The target is the growth inhibitor PemK from Pseudonocardiales.

Target sequence: MRRGELWRSPSSIRDRVVLLVTSQTLIDQGVTMLYAVEATADDPGPSLLTIPVLVAGQQHWLNIQRGLTRVYRGNLTESYGMAGPAVLEQLDALLRVALDL

Starting binder sequence: SEEEEERLVREVVAEGREILRRDPQDIVAVLLKVFRRLRIPRRAFNKVLLRALQILVEDAKEERAAQQ

Predicted complex (target, then binder):
Amino acid sequence: MRRGELWRSPSSIRDRVVLLVTSQTLIDQGVTMLYAVEATADDPGPSLLTIPVLVAGQQHWLNIQRGLTRVYRGNLTESYGMAGPAVLEQLDALLRVALDL
Amino acid sequence: SEEEEERLVREVVAEGREILRRDPQDIVAVLLKVFRRLRIPRRAFNKVLLRALQILVEDAKEERAAQQ
């Protein structure tokens, strides 16, 4: 399990895909709650805090404004692998902007 | 300074518009490429990126509306 990895995270409401953003150090320490950004298949059109990403070859969009969430480690059911360096660079830039880091 | 940041925003937006005109692609990806090319200083990164992104996203919204 790594920061920047896409995971299936089903909930009682819907089947979700999330990209993990919690630090790798905390992930390695086995923390039970992880910060993540939801990836959805609905094209939002032009918008400020979204990033295109492929999930198992299917087009999704990360939404930092509406999709920043917490997930339990134990609820992650399937890894889709790493989002790739270009996606992670964009994500890190937008997180800095959104959180004034 | 505020004047320097405004100058950087204008320069970044101008370059970003040219790239997007020739090759429509993801706005954030374009802006990061422009930031590297123009060597935007880290202290100005957040303000310049946010303002340039707002401008280019608004351009894209207007373009999409004009096609409908």
């Amino acid at each position: 399990m790594r920061r920047g990895e896409l995971w299936r995270s089903p909930s009682s409401i819907r089947d979700r895909v999330v990209l993990l953003v919690t630090s790798q150090t905390l992930i390695d320490q086995g923390v039970t709650m992880l910060y993540a950004v939801e990836a959805t298949a609905d094209d939002p059109g032009p918008s400020l805090l979204t990033i295109p990403v492929l999930v198992a070859g299917q087009q999704h969009w990360l939404n930092i404004q509406r999709g920043l969430t917490r997930v339990y480690r134990g609820n992650l059911t399937e890894s889709y692998g790493m989002a790739g360096p270009a996606v992670l660079e964009q994500l890190d830039a937008l997180l800095r902007v959104a959180l004034d880091l | 300074s505020e004047e320097e940041e405004e100058r950087l925003v204008r320069e970044v937006v101008a370059e970003g518009r040219e790239i997007l005109r020739r090759d429509p692609q993801d706005i954030v990806a374009v802006l990061l490429k422009v930031f590297r090319r123009l060597r935007i200083p880290r202290r100005a990164f957040n303000k310049v990126l946010l303002r340039a992104l707002q401008i280019l996203v608004e351009d894209a919204k207007e373009e999409r509306a004009a096609q409908q």

Every structure and outcome here is a computed prediction, with no binding measurements behind it.

## Mutant 1: position 28

Val28, in the binder's second helix, rests against Gln90 and Leu94 on a target helix. What happens on mutating Val28 to Thr?

Result: The modelled interface improves, and this mutant becomes the current lead. Thr28 keeps both contacts, while binder Leu53 eases away from target Leu48. Threonine has valine's branched shape but carries a hydroxyl, which may better suit the polar Gln90.

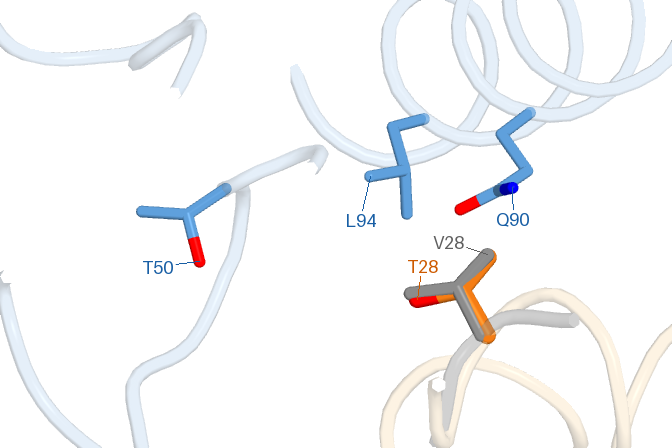
Val28 to Thr beside target Thr50, Gln90 and Leu94, with the old side chain gray, the new one orange and target residues blue. Here and below, any dashes link polar atoms that lie close in one sampled model; the description keeps to bonds found in a majority of the models.

## Mutant 2: positions 32 and 53

Binder Leu32, in the second helix, lies against target Glu89, Gln90 and Ala93. Leu53, in the third, only grazes target Leu48 and Leu94. How does Leu32 to Met fare together with Leu53 to Val?

Result: The modelled interface deteriorates sharply, and no reliable binding pose emerges. Both mutations stay hydrophobic, so side-chain shape may matter, but their effects cannot be separated.

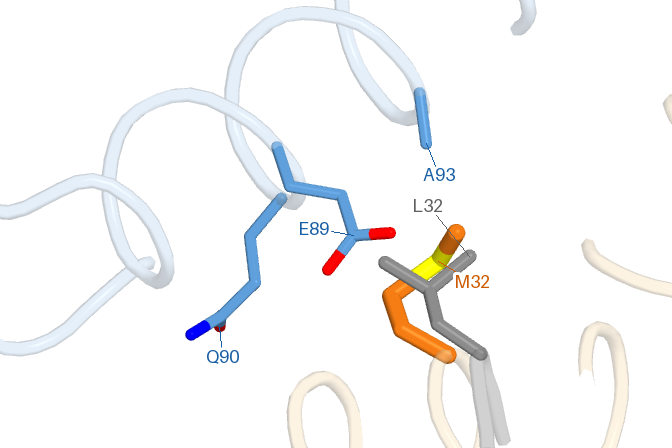
Leu32 to Met with target Glu89, Gln90 and Ala93.

## Mutant 3: position 49

Leu49, in the binder's third helix, makes hydrophobic contact with Val97 on the target helix. What does Leu49 to Arg do?

Result: A large deterioration follows, with the model unable to place the binder confidently. Arginine probably brings a charge into a nonpolar contact, and nearby target Arg96 could repel it.

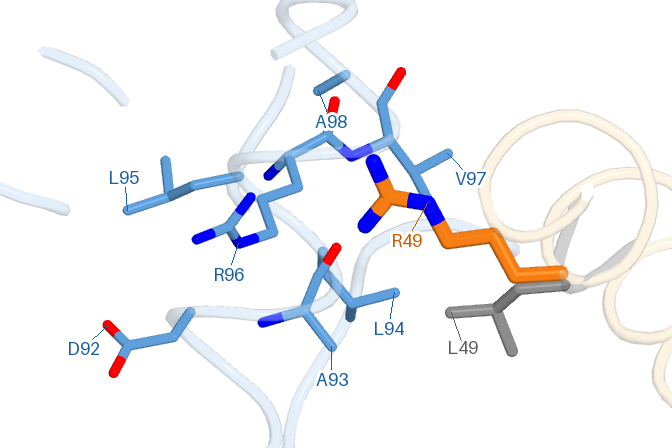
Leu49 to Arg, overlaid on the current lead's pose, with target residues Asp92 through Ala98.

## Mutant 4: position 28

The current lead's Thr28 touches target Gln90 and Leu94. What is the effect of Thr28 to Ser, which removes a methyl group?

Result: The modelled interface is essentially unchanged, and Thr28 stays. Ser28 still touches Leu94, and both it and binder Asp26 hydrogen-bond to Gln90. The new bonds may simply offset the lost packing.

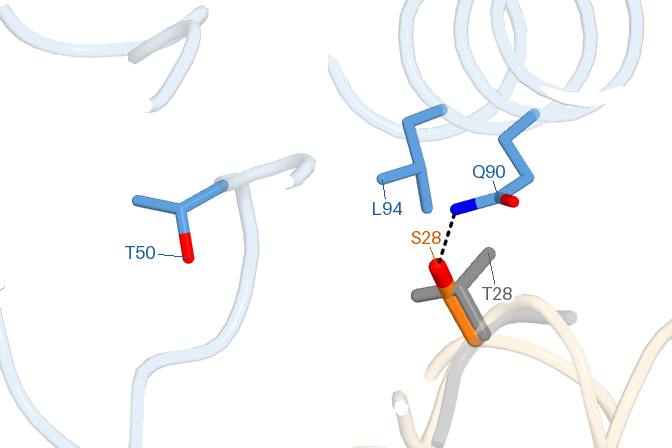
Thr28 to Ser with target Thr50, Gln90 and Leu94.

## Mutant 5: positions 26 and 50

Asp26, in a binder loop, sits against Pro52 on a target strand, while third-helix Leu50 meets target Val97. What comes of Asp26 to Glu plus Leu50 to Asn?

Result: The modelled interface deteriorates severely, leaving no dependable pose. A polar amide is a plausible mismatch for Val97, though the longer acid at position 26 could also be responsible.

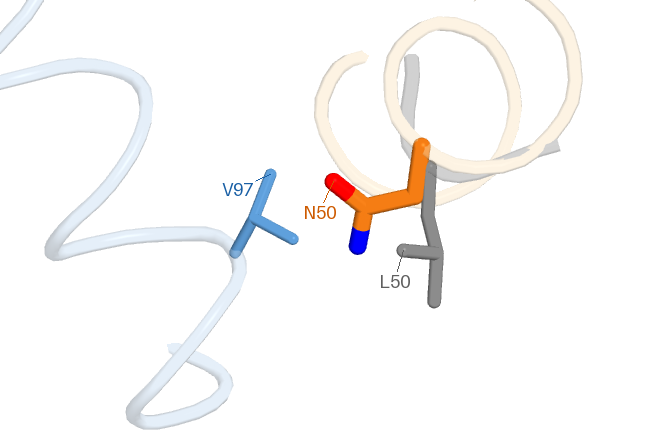
Leu50 to Asn, overlaid on the current lead's pose, with target Val97.

## Mutant 6: positions 26 and 57

Binder Asp26 touches target Pro52, and Val57, in the third helix, nestles against the target loop of Pro46, Ser47 and Leu48. How does the model respond to Asp26 to Tyr with Val57 to Ile?

Result: The interface deteriorates greatly, and the binder's position becomes uncertain. Both side chains grow, so crowding at either site is possible.

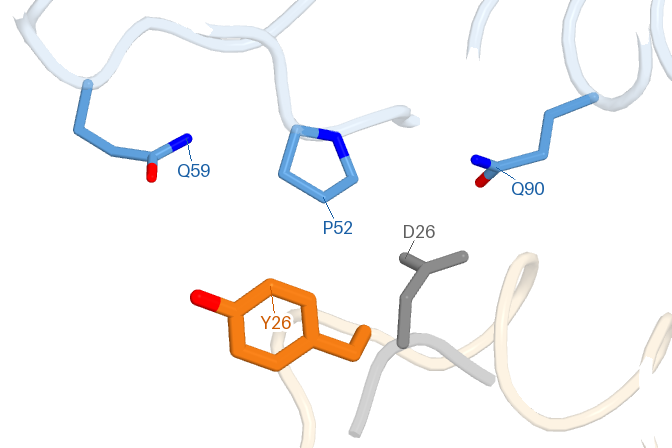
Asp26 to Tyr with target Pro52, Gln59 and Gln90.

## Mutant 7: positions 36 and 57

Arg36, in the binder's second helix, forms a salt bridge with target Glu89, and Val57 contacts the target's Pro46 loop. What follows from Arg36 to Ile and Val57 to Ala?

Result: The modelled interface deteriorates heavily, with no convincing pose. Isoleucine cannot form a salt bridge and alanine offers less packing surface, so either loss, or both, could explain it.

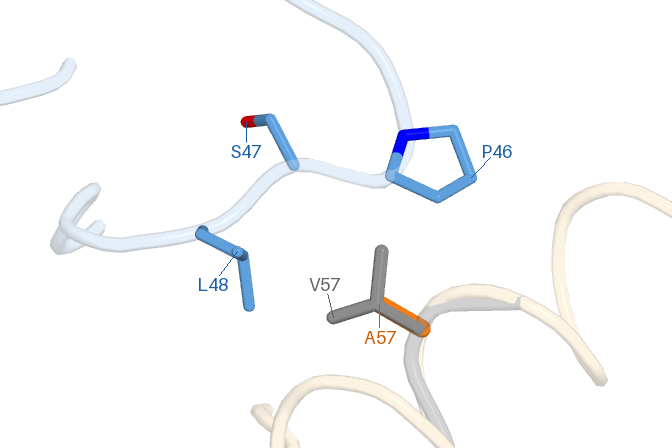
Val57 to Ala, overlaid on the current lead's pose, with target Pro46, Ser47 and Leu48.

## Mutant 8: positions 23 and 61

Binder loop residue Asp23 has no lasting contact with the target, whereas third-helix Lys61 leans on target Pro46. What do Asp23 to Glu and Lys61 to Arg bring?

Result: The modelled interface holds about level, and neither mutation is kept. Glu23 likewise makes no stable contact. Arg61 still touches Pro46 and adds a hydrogen bond to its backbone, which may be worth little where water competes for it.

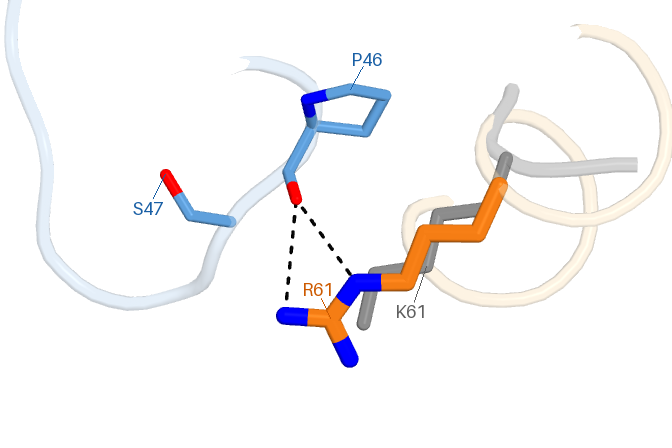
Lys61 to Arg with target Pro46 and Ser47.

## Mutant 9: position 26

The binder's Asp26 lies against target Pro52. What happens with Asp26 to Ser?

Result: The modelled interface improves, so Ser26 joins Thr28 in the current lead. Serine keeps the Pro52 contact and hydrogen-bonds to target Gln90, which binder Ala29 now also touches. A small, uncharged residue may let this region settle closer. That would fit the glutamate and tyrosine mutants, although each carried a second mutation.

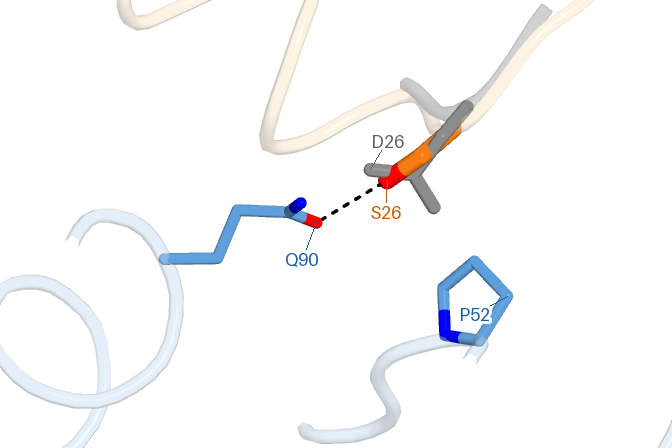
Asp26 to Ser with target Pro52 and Gln90.

## Mutant 10: position 46

Asn46, in the binder's third helix, touches target Val97 and hydrogen-bonds to the backbone of target Leu101. How does Asn46 to Phe compare?

Result: The modelled interface deteriorates markedly. Phe46 retains the Val97 contact, but its ring cannot make the hydrogen bond. That polar link probably helps to hold the target's C-terminal end against the binder.

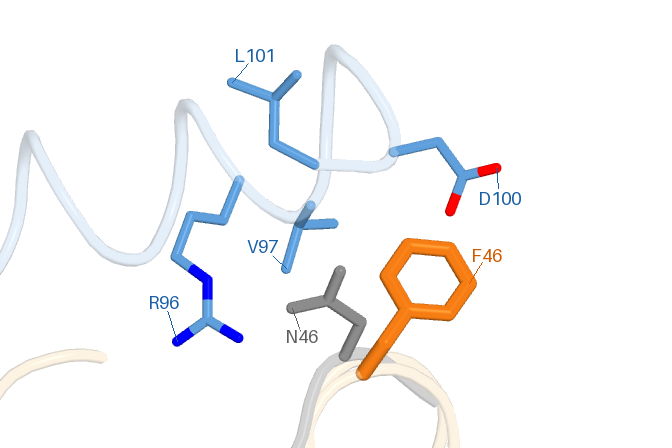
Asn46 to Phe with target Arg96, Val97, Asp100 and Leu101.

## Mutant 11: position 53

Binder Leu53 only brushes target Leu48 and Leu94. What is the effect of Leu53 to Ala?

Result: The modelled interface deteriorates. Ala53 remains marginally in touch with Leu48 alone, and binder Leu50 now contacts that residue. Despite its light contacts, Leu53 may fill space between the two target leucines or support the binder's own fold.

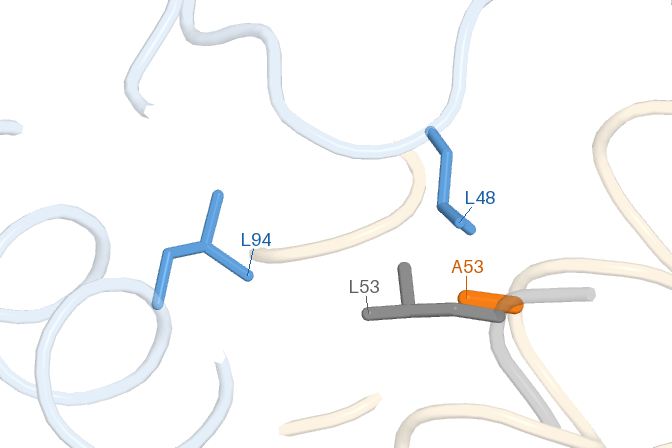
Leu53 to Ala with target Leu48 and Leu94.

## Mutant 12: position 57

Binder Val57 meets target Pro46, Ser47 and Leu48. What does Val57 to Leu, one carbon larger, do?

Result: There is a steep deterioration in the modelled interface. Leu57 touches the same three residues, but target Leu48 loses binder Gln54 and gains binder Leu50. The longer side chain may shift the helix against the loop, so the same partners need not mean the same fit.

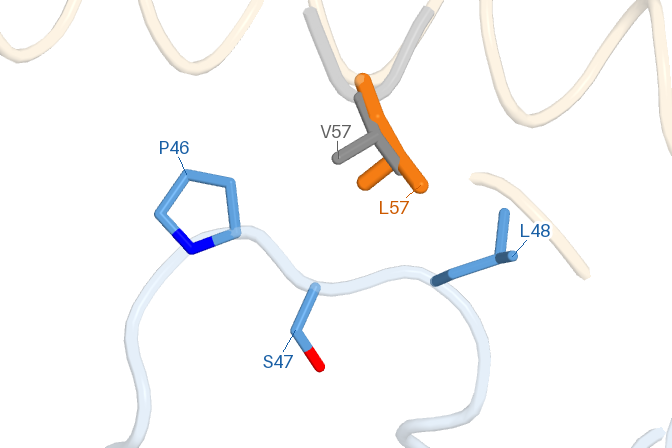
Val57 to Leu with target Pro46, Ser47 and Leu48.

## Mutant 13: position 32

Binder Leu32 sits against Glu89, Gln90 and Ala93 of the target helix. How does Leu32 to Phe turn out?

Result: The modelled interface deteriorates drastically, and no trustworthy pose is found. A broad, rigid ring may not fit the space beside Ala93. Together with the earlier methionine pair, this suggests that being hydrophobic is not enough here.

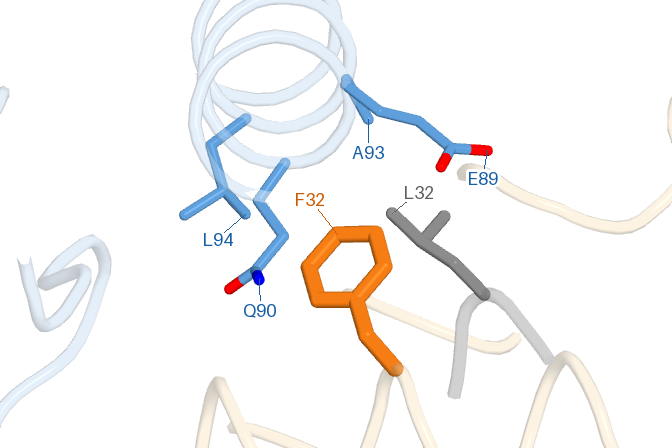
Leu32 to Phe with target Glu89, Gln90, Ala93 and Leu94.

## Mutant 14: position 57

The current lead's Val57 contacts target Pro46, Ser47 and Leu48. What does Val57 to Ala do on its own?

Result: The modelled interface deteriorates by a wide margin. Ala57 scarcely reaches Pro46 and loses the other two partners. With alanine apparently too short and leucine also disfavored, the loop seems to need valine's particular size and shape.

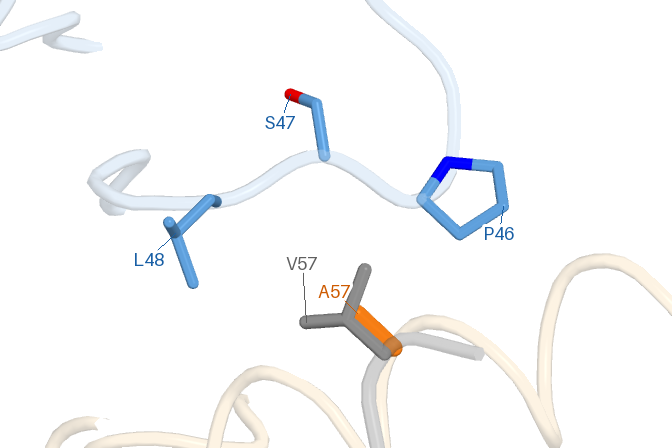
Val57 to Ala with target Pro46, Ser47 and Leu48.

## Mutant 15: positions 28 and 36

Binder Thr28 touches target Gln90 and Leu94, and Arg36 pairs with target Glu89. What happens when Thr28 to Ser accompanies Arg36 to Tyr?

Result: The modelled interface deteriorates. Ser28 keeps both contacts, and it and the backbone of binder Ala29 hydrogen-bond to Gln90, but Tyr36 finds no steady partner. Ser28 made little difference in an earlier lead, so the lost salt bridge is the likelier cause, although Tyr36 is not tested alone.

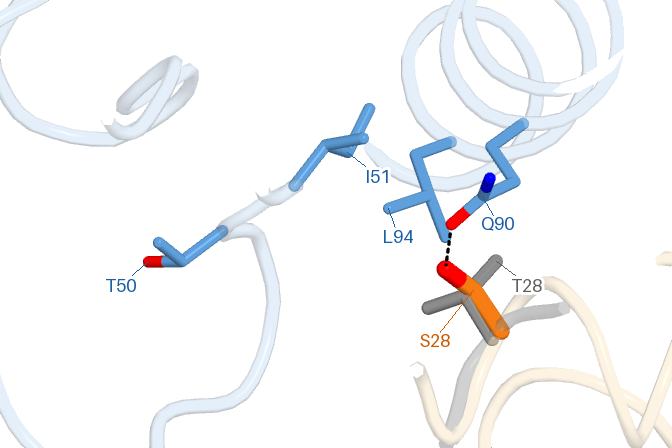
Thr28 to Ser with target Thr50, Ile51, Gln90 and Leu94.

## Mutant 16: position 46

Binder Asn46 contacts target Val97 and bonds to the backbone of target Leu101. What comes of Asn46 to Trp?

Result: The modelled interface deteriorates strongly. Trp46 spreads over target Ala93, Arg96 and Val97, but the hydrogen bond is gone and binder Phe45 loses its contact with Ala93. As with phenylalanine, added ring surface seems a poor substitute for a compact polar group.

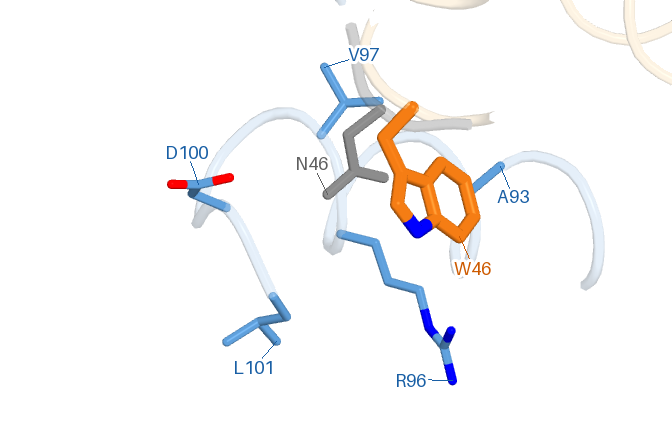
Asn46 to Trp with target Ala93, Arg96, Val97, Asp100 and Leu101.

## Mutant 17: position 29

Ala29, in the binder's second helix, touches target Gln90. How does Ala29 to Ile affect the complex?

Result: The modelled interface deteriorates. Ile29 keeps Gln90 and also reaches target Ala86, so the contacts alone do not explain the outcome. Its bulk may hinder a close approach of the two helices.

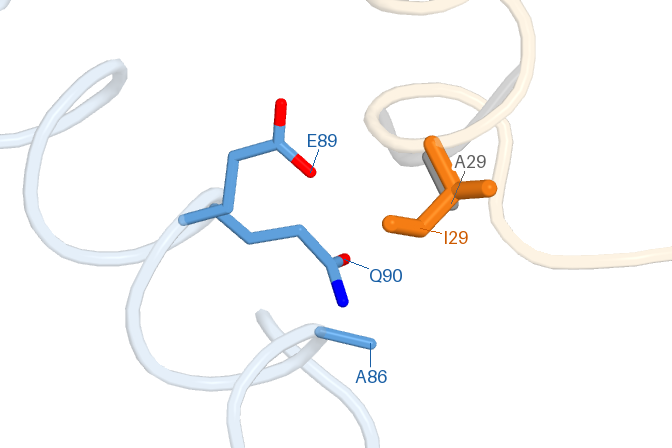
Ala29 to Ile with target Ala86, Glu89 and Gln90.

## Mutant 18: position 32

The binder's Leu32 rests on target Glu89, Gln90 and Ala93. What does Leu32 to His give?

Result: Deterioration is severe, and the model settles on no clear pose. Histidine is flat and polar, probably a poor match for this spot. Every replacement tried here departs from leucine's branched aliphatic shape, which may be what the site requires.

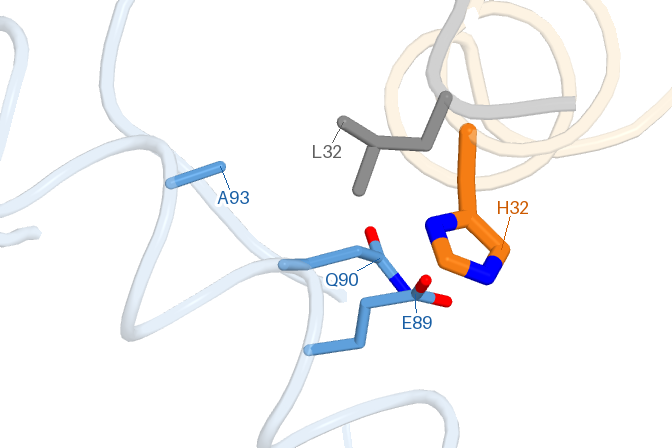
Leu32 to His, overlaid on the current lead's pose, with target Glu89, Gln90 and Ala93.

## Mutant 19: positions 23 and 54

Binder Asp23 makes no stable target contact, and Gln54, in the third helix, touches target Leu48. What follows from Asp23 to Glu with Gln54 to Glu?

Result: The modelled interface improves, and both mutations enter the current lead. Glu23 still has no steady partner, Glu54 stays against Leu48, and binder Asn46 now contacts target Arg96. These contacts do not clearly explain the gain, and neither mutation is tested alone.

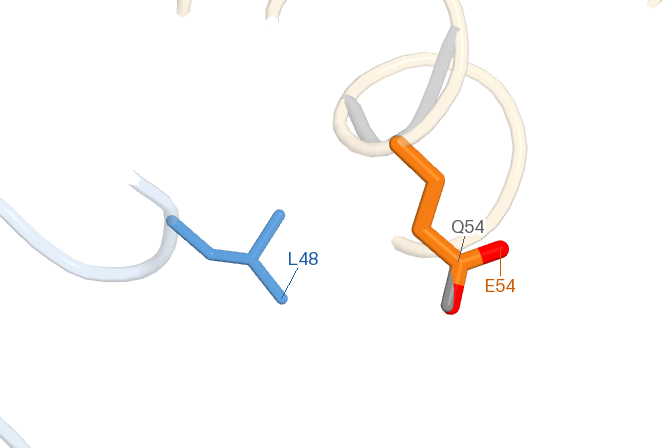
Gln54 to Glu with target Leu48.

## What the target wants

The best design is mutant 19, which carries Asp23 to Glu, Asp26 to Ser, Val28 to Thr and Gln54 to Glu. Its modelled interface is confidently predicted and greatly improved over the start.

Final binder sequence: SEEEEERLVREVVAEGREILRREPQSITAVLLKVFRRLRIPRRAFNKVLLRALEILVEDAKEERAAQQ

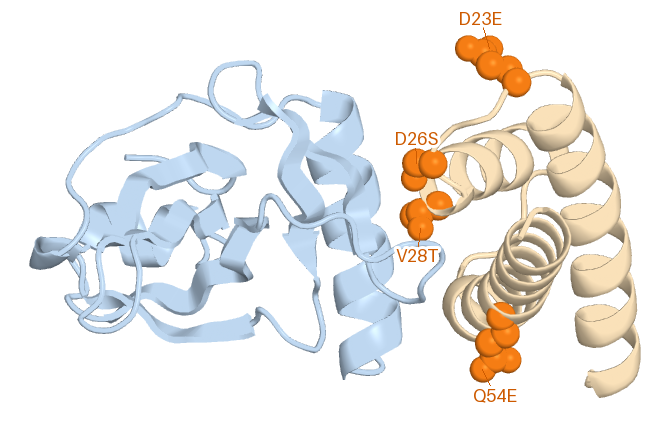
The whole final complex, with the target pale blue, the binder pale orange and side chains that differ from the start as orange spheres.

Along the target helix from Glu89 to Val97, the predictions favor aliphatic packing: binder Leu32 against Glu89, Gln90 and Ala93, and Leu49 against Ala93 and Val97. Binder Phe45 and Leu50 extend this patch, though neither is mutated alone. Around target Gln90, small residues are preferred, with serine at binder position 26, threonine or serine at 28 and alanine at 29.

Two polar links appear worth keeping. Binder Arg36 forms a salt bridge with target Glu89, and binder Asn46 hydrogen-bonds to the target backbone, at Arg96 in the final design.

At the target's Pro46 to Leu48 loop, the predictions favor valine at binder position 57, supported by leucine at 53. Glutamate is accepted at 54, and lysine or arginine at 61.

The predictions argue against rings at binder positions 32 and 46, a positive charge at 49, extra bulk at 29, trimming 53 to alanine and resizing 57. On this target, they favor a close fit over simply adding contacts.